The target is the peptidase C1A papain C-terminal domain-containing protein of Meloidogyne incognita.

Target sequence: MALTSVGTLGGEANIKSQLENGPVSAAFVVYEDFNAYTDGVYRHVTGKVKGGHAVVIVGYGTATCNGEKVPFWIIRNSWGPKWGKGGFFYIRRGKDECNIETRGIAYATPKI

Starting nanobody, numbered sequentially along the chain: EVQLVESGGGLVQAGGSLRLSCVASGITLSKRVLAWYRQPPGNERDWVATIYSGGTEYADSVKGRFTVSRDNAKNTLYLQMNSLEPEDTATYYCWDLQKDIWGQGTLVTVSS

Modelled complex:
Amino acid sequence: MALTSVGTLGGEANIKSQLENGPVSAAFVVYEDFNAYTDGVYRHVTGKVKGGHAVVIVGYGTATCNGEKVPFWIIRNSWGPKWGKGGFFYIRRGKDECNIETRGIAYATPKI
Amino acid sequence: EVQLVESGGGLVQAGGSLRLSCVASGITLSKRVLAWYRQPPGNERDWVATIYSGGTEYADSVKGRFTVSRDNAKNTLYLQMNSLEPEDTATYYCWDLQKDIWGQGTLVTVSS
């Protein structure tokens, strides 16, 4: 039986590195304005805290919005396949948006 | 320039099988977050399957019948569709979630 360890170190750079090995469990602070998400790269602008929510980071990318590059994480949500982008959403990357880069980070690390 | 080109669609009898291909140029598909969506006639695009490093996920309507995979040597994403039903009739699209780029689509028609 292969041994694995659980890593919990957050931060944009480490999460990007760990995604080479598989998905990263995370959580984020959900605000009221997240309820309206359908597409695009989410960033909190208005509304009060609704609570924390566990999700899975599966990848990352960069969009171009009005000629500017917007880094994002690709997040698997648990609200069904008709929600968001086929059950997924994008959230700003590199700014610890809603604590996505620091809250509840966990991943399996294959042993050496 | 990044391009995704789907192929393998066509007419197939219910209960049959078909394999769709999505060939990428301008990017390397290994370890990327990639998805299949379909658009039934007169309807919105519906999520079918997603593949990412360490995992795959499927819409409930296709679980056990469809398999998403990738061949890194051929830089190609596949969708193996078994036990096809008339409700699977749609134009099928591949999607690179990291670049937010879609292919042109390939039509699948399942006759009873």

All structures and outcomes here are computed predictions, and none has been confirmed by experiment.

Trial 1 enters E57D and Q98S; relative to the reference, at this point the starting nanobody, predicted binding stays about the same. In CDR2, the shorter D57 keeps the salt bridge to target R76 but gives up the glutamate's packing against it. In CDR3, S98 keeps the hydrogen bond to the backbone of target Y60 and loses contact with target I74. Neither swap is carried forward.

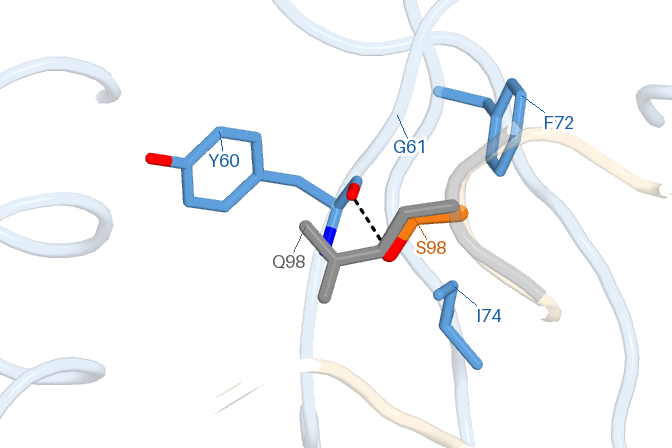
Q98S beside target Y60, G61, F72 and I74, with the old side chain in gray, the new one in orange and target residues in blue. Each close-up shows one of several predicted models, with close polar atoms joined by dashes; some don't hold up in repeat predictions, and the text doesn't count them.

In the presence of D100G, trial 2, modelled binding appears diminished. D100, in CDR3, only grazes target K85 and Y90, yet without its side chain the binder cannot be placed reliably. Its negative charge near K85 may matter more than such light contact suggests.

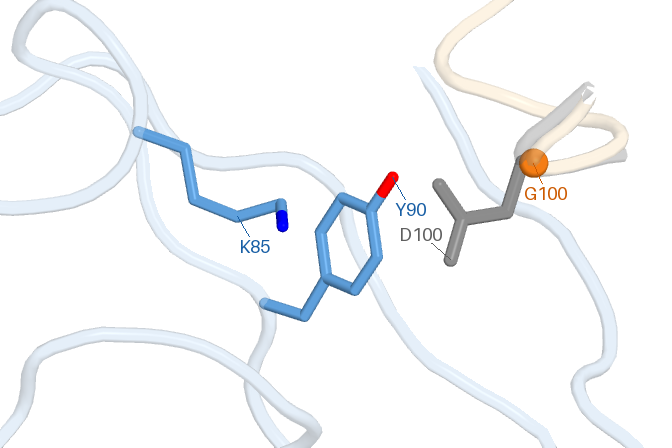
D100G with target K85 and Y90.

Bearing D100T in trial 3, the binder is predicted to bind much less strongly. Threonine offers a small polar group in place of the carboxylate near target K85, and the pose is again uncertain. Both replacements remove the charge, a plausible common cause, though the contacts do not explain why threonine fares worse than glycine.

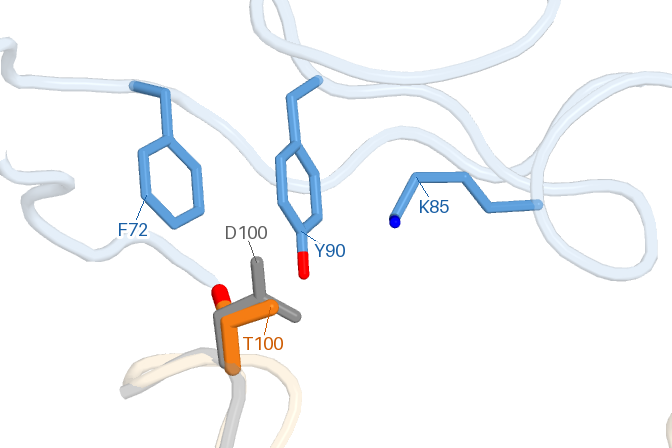
D100T, laid onto the reference pose, with target F72, K85 and Y90.

The swap in trial 4, S53D, is expected to weaken the complex. S53, in CDR2, hydrogen bonds to the backbone of target E20, and the variant has no dependable pose. Aspartate cannot donate a hydrogen bond as serine does, and it would bring a negative charge close to that glutamate, so repulsion is a likely cost.

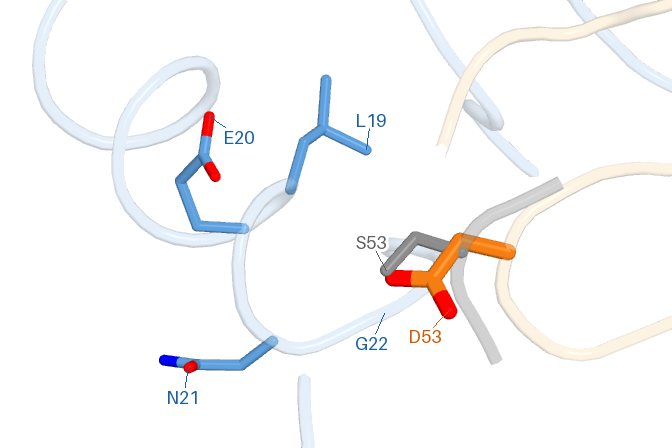
S53D with target L19, E20, N21 and G22.

Trial 5 sets Y52F and G54P against the reference, and the advantage in predicted binding goes to the reference. In CDR2, Y52 rests against target P23 and V58 and hydrogen bonds to target R76, while G54 just brushes P23. Phenylalanine lacks the hydroxyl for that bond, and proline restricts a backbone that glycine leaves free. Either could account for the variant's uncertain pose.

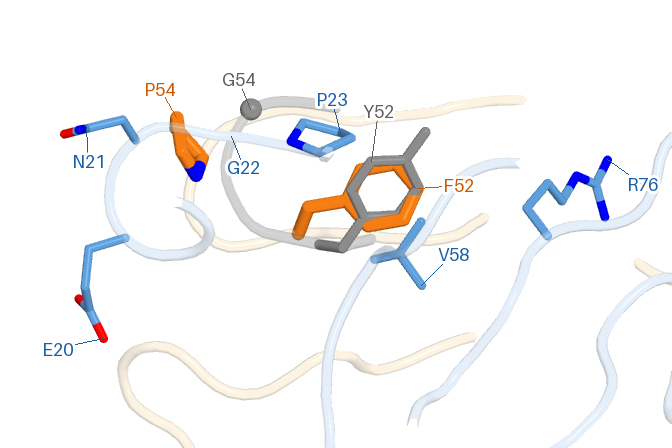
Y52F and G54P with target E20, N21, G22, P23, V58 and R76.

Trial 6 brings G54S and E57D; relative to the reference, predicted binding improves. S54 extends the glycine's faint contact with target P23 to N21 and G22 as well, and D57 retains the salt bridge to target R76. E57D was also part of the tie in trial 1, which points toward the serine, although neither swap is tested alone. This design becomes the reference.

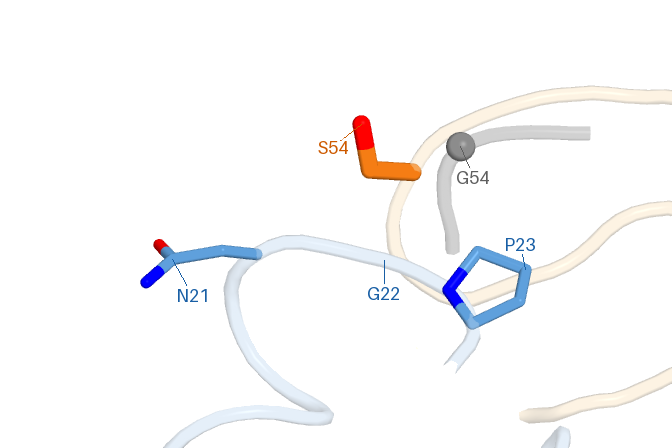
G54S with target N21, G22 and P23.

With Y52L and L97F present in trial 7, modelled binding appears greatly diminished. The binder's Y52 lies against target P23 and V58. L97, in CDR3, nestles against target I74 and F88, and its backbone hydrogen bonds to target Y90. The variant cannot be placed with confidence. Both new side chains are hydrophobic, so the trouble may be shape, with a ring lost at one position and a bulky one added at the other.

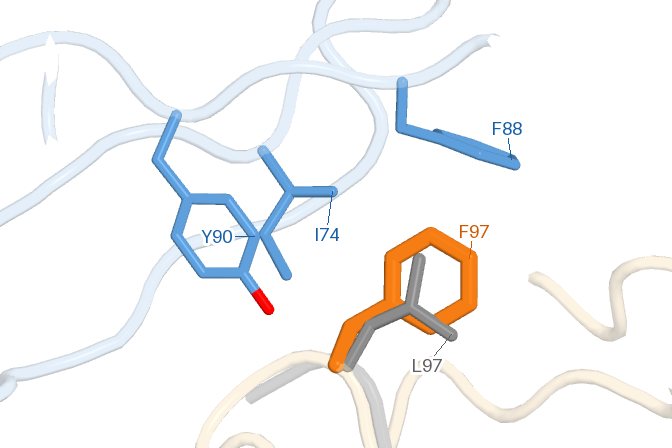
L97F, laid onto the reference pose, with target I74, F88 and Y90.

Carrying T50N and L97K in trial 8, the binder is predicted to bind far less strongly. T50, in CDR2, and L97 both lean on target F88, and L97 also meets target I74. The swaps offer this nonpolar surface an amide and a positive charge, and no reliable pose emerges. Burying such groups is usually costly, but their separate effects are unknown.

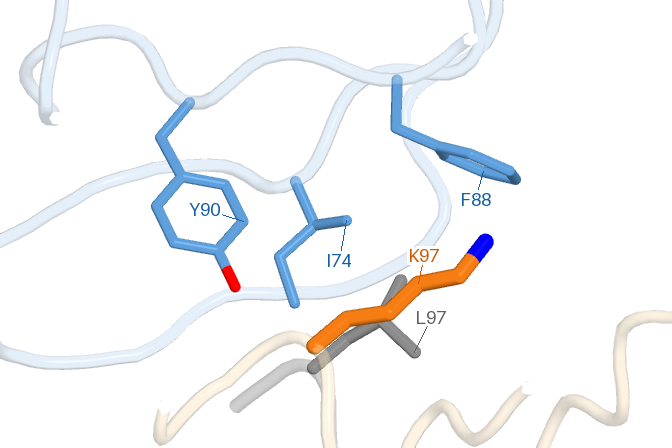
L97K with target I74, F88 and Y90.

Y52E and L97I, in trial 9, are expected to weaken the complex severely. Glutamate puts a charge where the binder's aromatic ring covers target P23 and V58. Isoleucine matches leucine in size but branches closer to the backbone, which could alter the fit against target I74 and F88. The pose is uncertain, and the mild-looking L97I cannot be judged apart from its partner.

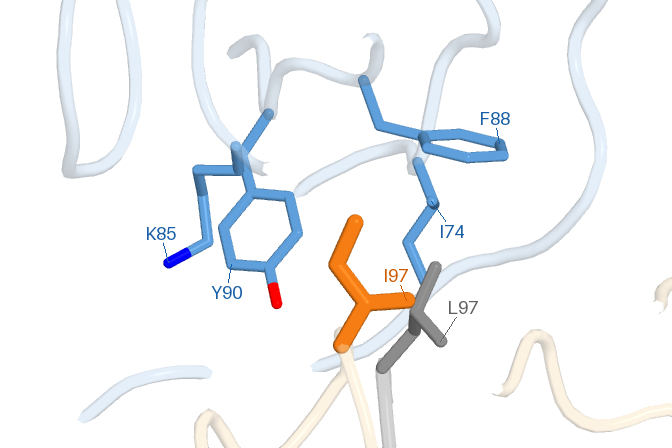
L97I with target I74, K85, F88 and Y90.

In trial 10, W95L versus the reference, predicted binding favors the reference by a wide margin. W95, in CDR3, lies against target K85, which leucine only skims. A broad indole ring suits the long chain and positive tip of a lysine, and the smaller side chain probably cannot supply that surface. A new hydrogen bond from the binder's D100 to target Y90 does not make up the loss.

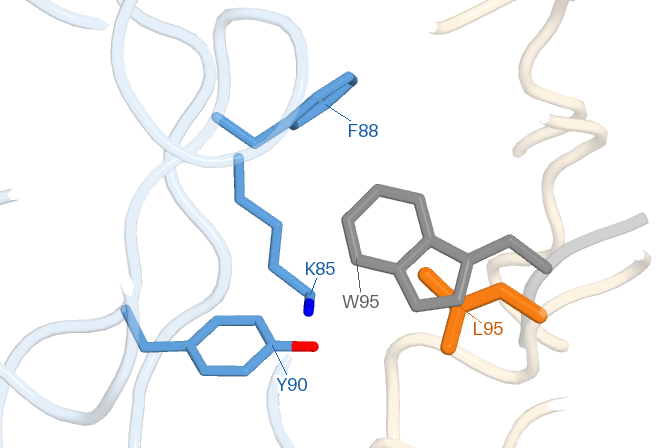
W95L with target K85, F88 and Y90.

Trial 11 enters K31R and S54G; relative to the reference, predicted binding deteriorates. In CDR1, arginine preserves the lysine's salt bridge to target E20. Position 54 lightly touches target E20, N21 and G22 as glycine, compared with N21, G22 and P23 as serine. Elsewhere, the binder's S53 loses its hydrogen bond to the backbone of target L19, and D100 its packing against target Y90. The result fits a benefit from S54, though K31R may contribute.

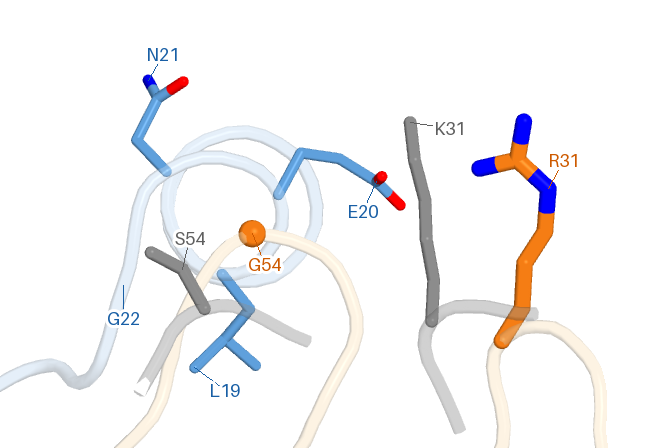
S54G and K31R with target L19, E20, N21 and G22.

In the presence of D57Y and D100Q, trial 12, modelled binding appears sharply diminished. In the reference, D57 forms a salt bridge with target R76. D100 forms one with target K85 and rests on Y90, despite the like charge of target D39 nearby. Neutral replacements can make neither bridge, which may be why the variant finds no trustworthy pose.

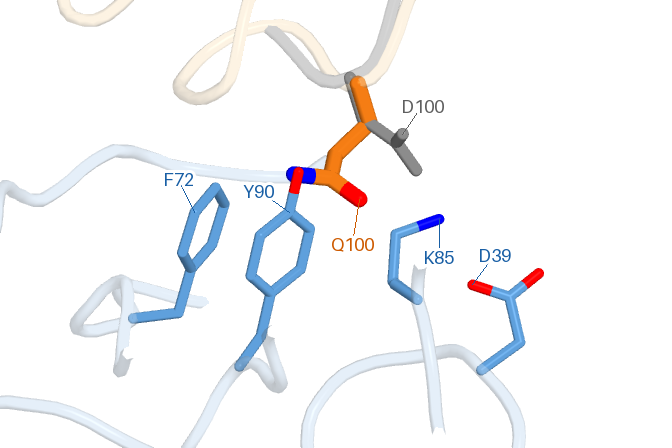
D100Q, laid onto the reference pose, with target D39, F72, K85 and Y90.

Bearing S53V and Q98T in trial 13, the binder is predicted to bind more strongly. V53 trades the serine's hydrogen bond to the backbone of target L19 for packing against target E20. T98 gives up the glutamine's bond to the backbone of target Y60 and its close fit with I74, leaving light contact with Y60, G61, F72 and I74. Those hydrogen bonds thus seem dispensable. The valine's packing may help, but the credit cannot be divided. Both swaps pass into the new reference.

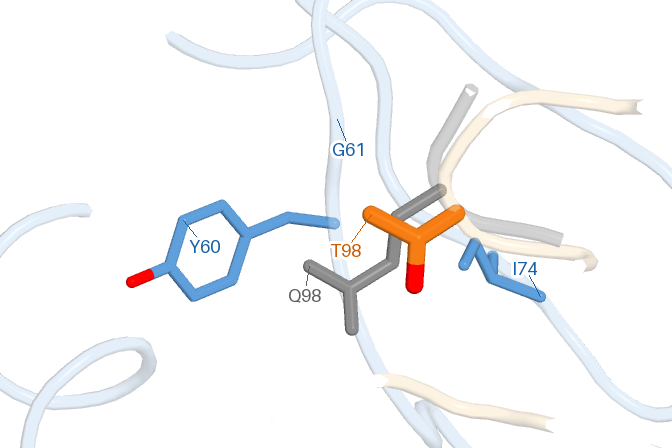
Q98T with target Y60, G61 and I74.

K99G, in trial 14, is expected to strengthen the complex. Neither lysine nor glycine makes lasting contact with the target from this CDR3 position, so the contacts do not explain the gain. Glycine might let the loop settle more easily. This design takes over as the reference.

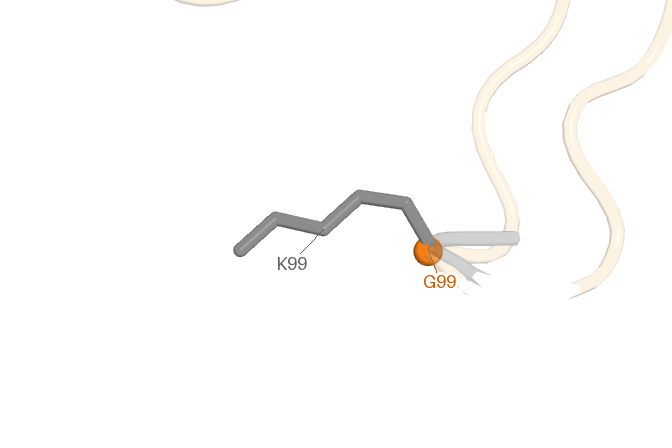
K99G, with no target residue close enough to be drawn.

Trial 15 compares V33A and L97A with the reference, and the reference holds a large advantage in predicted binding. V33, in CDR1, sits against target V58 and I74, and L97 against target I74 and F88. Alanines would leave much of this hydrophobic patch uncovered, a likely reason the pose becomes uncertain, though neither swap is isolated.

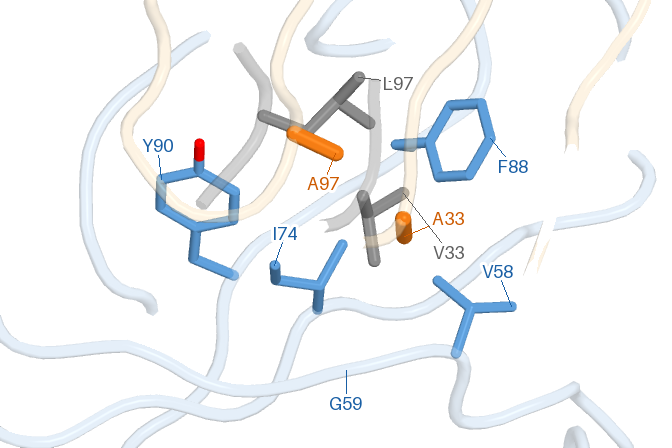
L97A and V33A with target V58, G59, I74, F88 and Y90.

Trial 16 enters W95S; relative to the reference, predicted binding deteriorates greatly. Serine loses the tryptophan's hold on target K85 and makes no stable contact of its own. The binder's Y37 moves its hydrogen bond from the backbone of target G86 to that of K85, and its W47 and T50 gain contact with target F88, without rescuing the result. As with leucine, loss of the large ring is the likely cause.

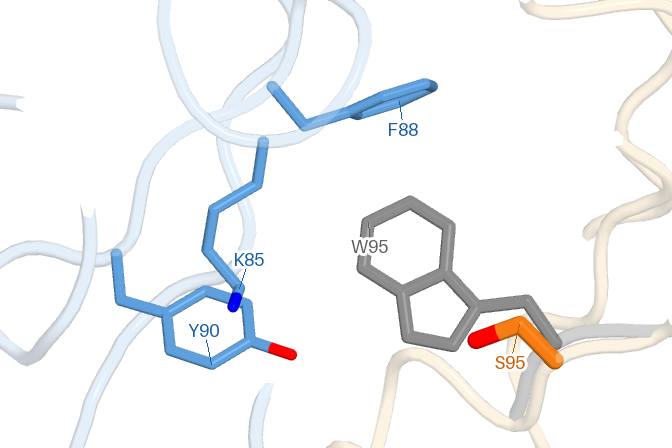
W95S with target K85, F88 and Y90.

The best design is the one from trial 14, carrying S53V, G54S, E57D, Q98T and K99G. It is predicted to bind far better than the start, and its interface is modelled with confidence.

Final sequence: EVQLVESGGGLVQAGGSLRLSCVASGITLSKRVLAWYRQPPGNERDWVATIYVSGTDYADSVKGRFTVSRDNAKNTLYLQMNSLEPEDTATYYCWDLTGDIWGQGTLVTVSS

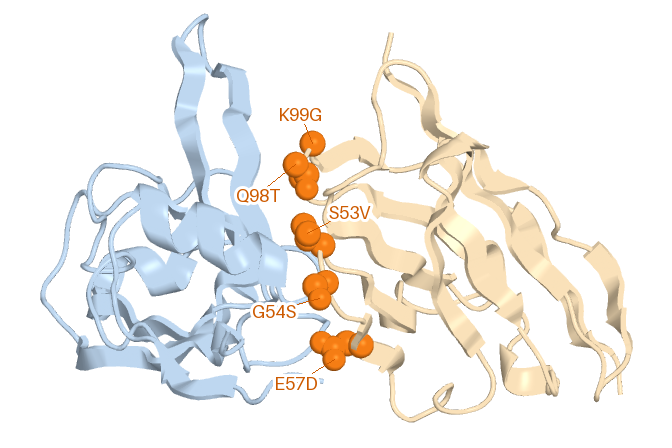
The final complex, with the target in pale blue, the binder in pale orange and side chains that differ from the start as orange spheres.

For this target, the predictions favor a binder that covers a hydrophobic patch and pairs with the charges around it. The clearest preferences, from single swaps, are tryptophan at binder position 95 and aspartate at 100, both meeting target K85. Binder V33, Y52 and L97 cover target P23, V58, I74 and F88, with hydrogen bonds from Y52 to target R76 and from the L97 backbone to target Y90. Every variant altering these three fares worse, although always with two swaps at once.

Around that core, the favored design has a positive residue at 31 for target E20 and an acid at 57 for target R76. Its framework adds a salt bridge from D46 to target K82 and a hydrogen bond from Y37 to the backbone of target G86, neither probed by a swap. Small uncharged residues suit the edges: valine at 53 against target E20, serine at 54 against target N21, threonine at 98 and glycine at 99. The predictions argue against shrinking W95, neutralizing D100 or placing an acid at 53 and, less directly, against adding charge to the hydrophobic contacts or changing their shape.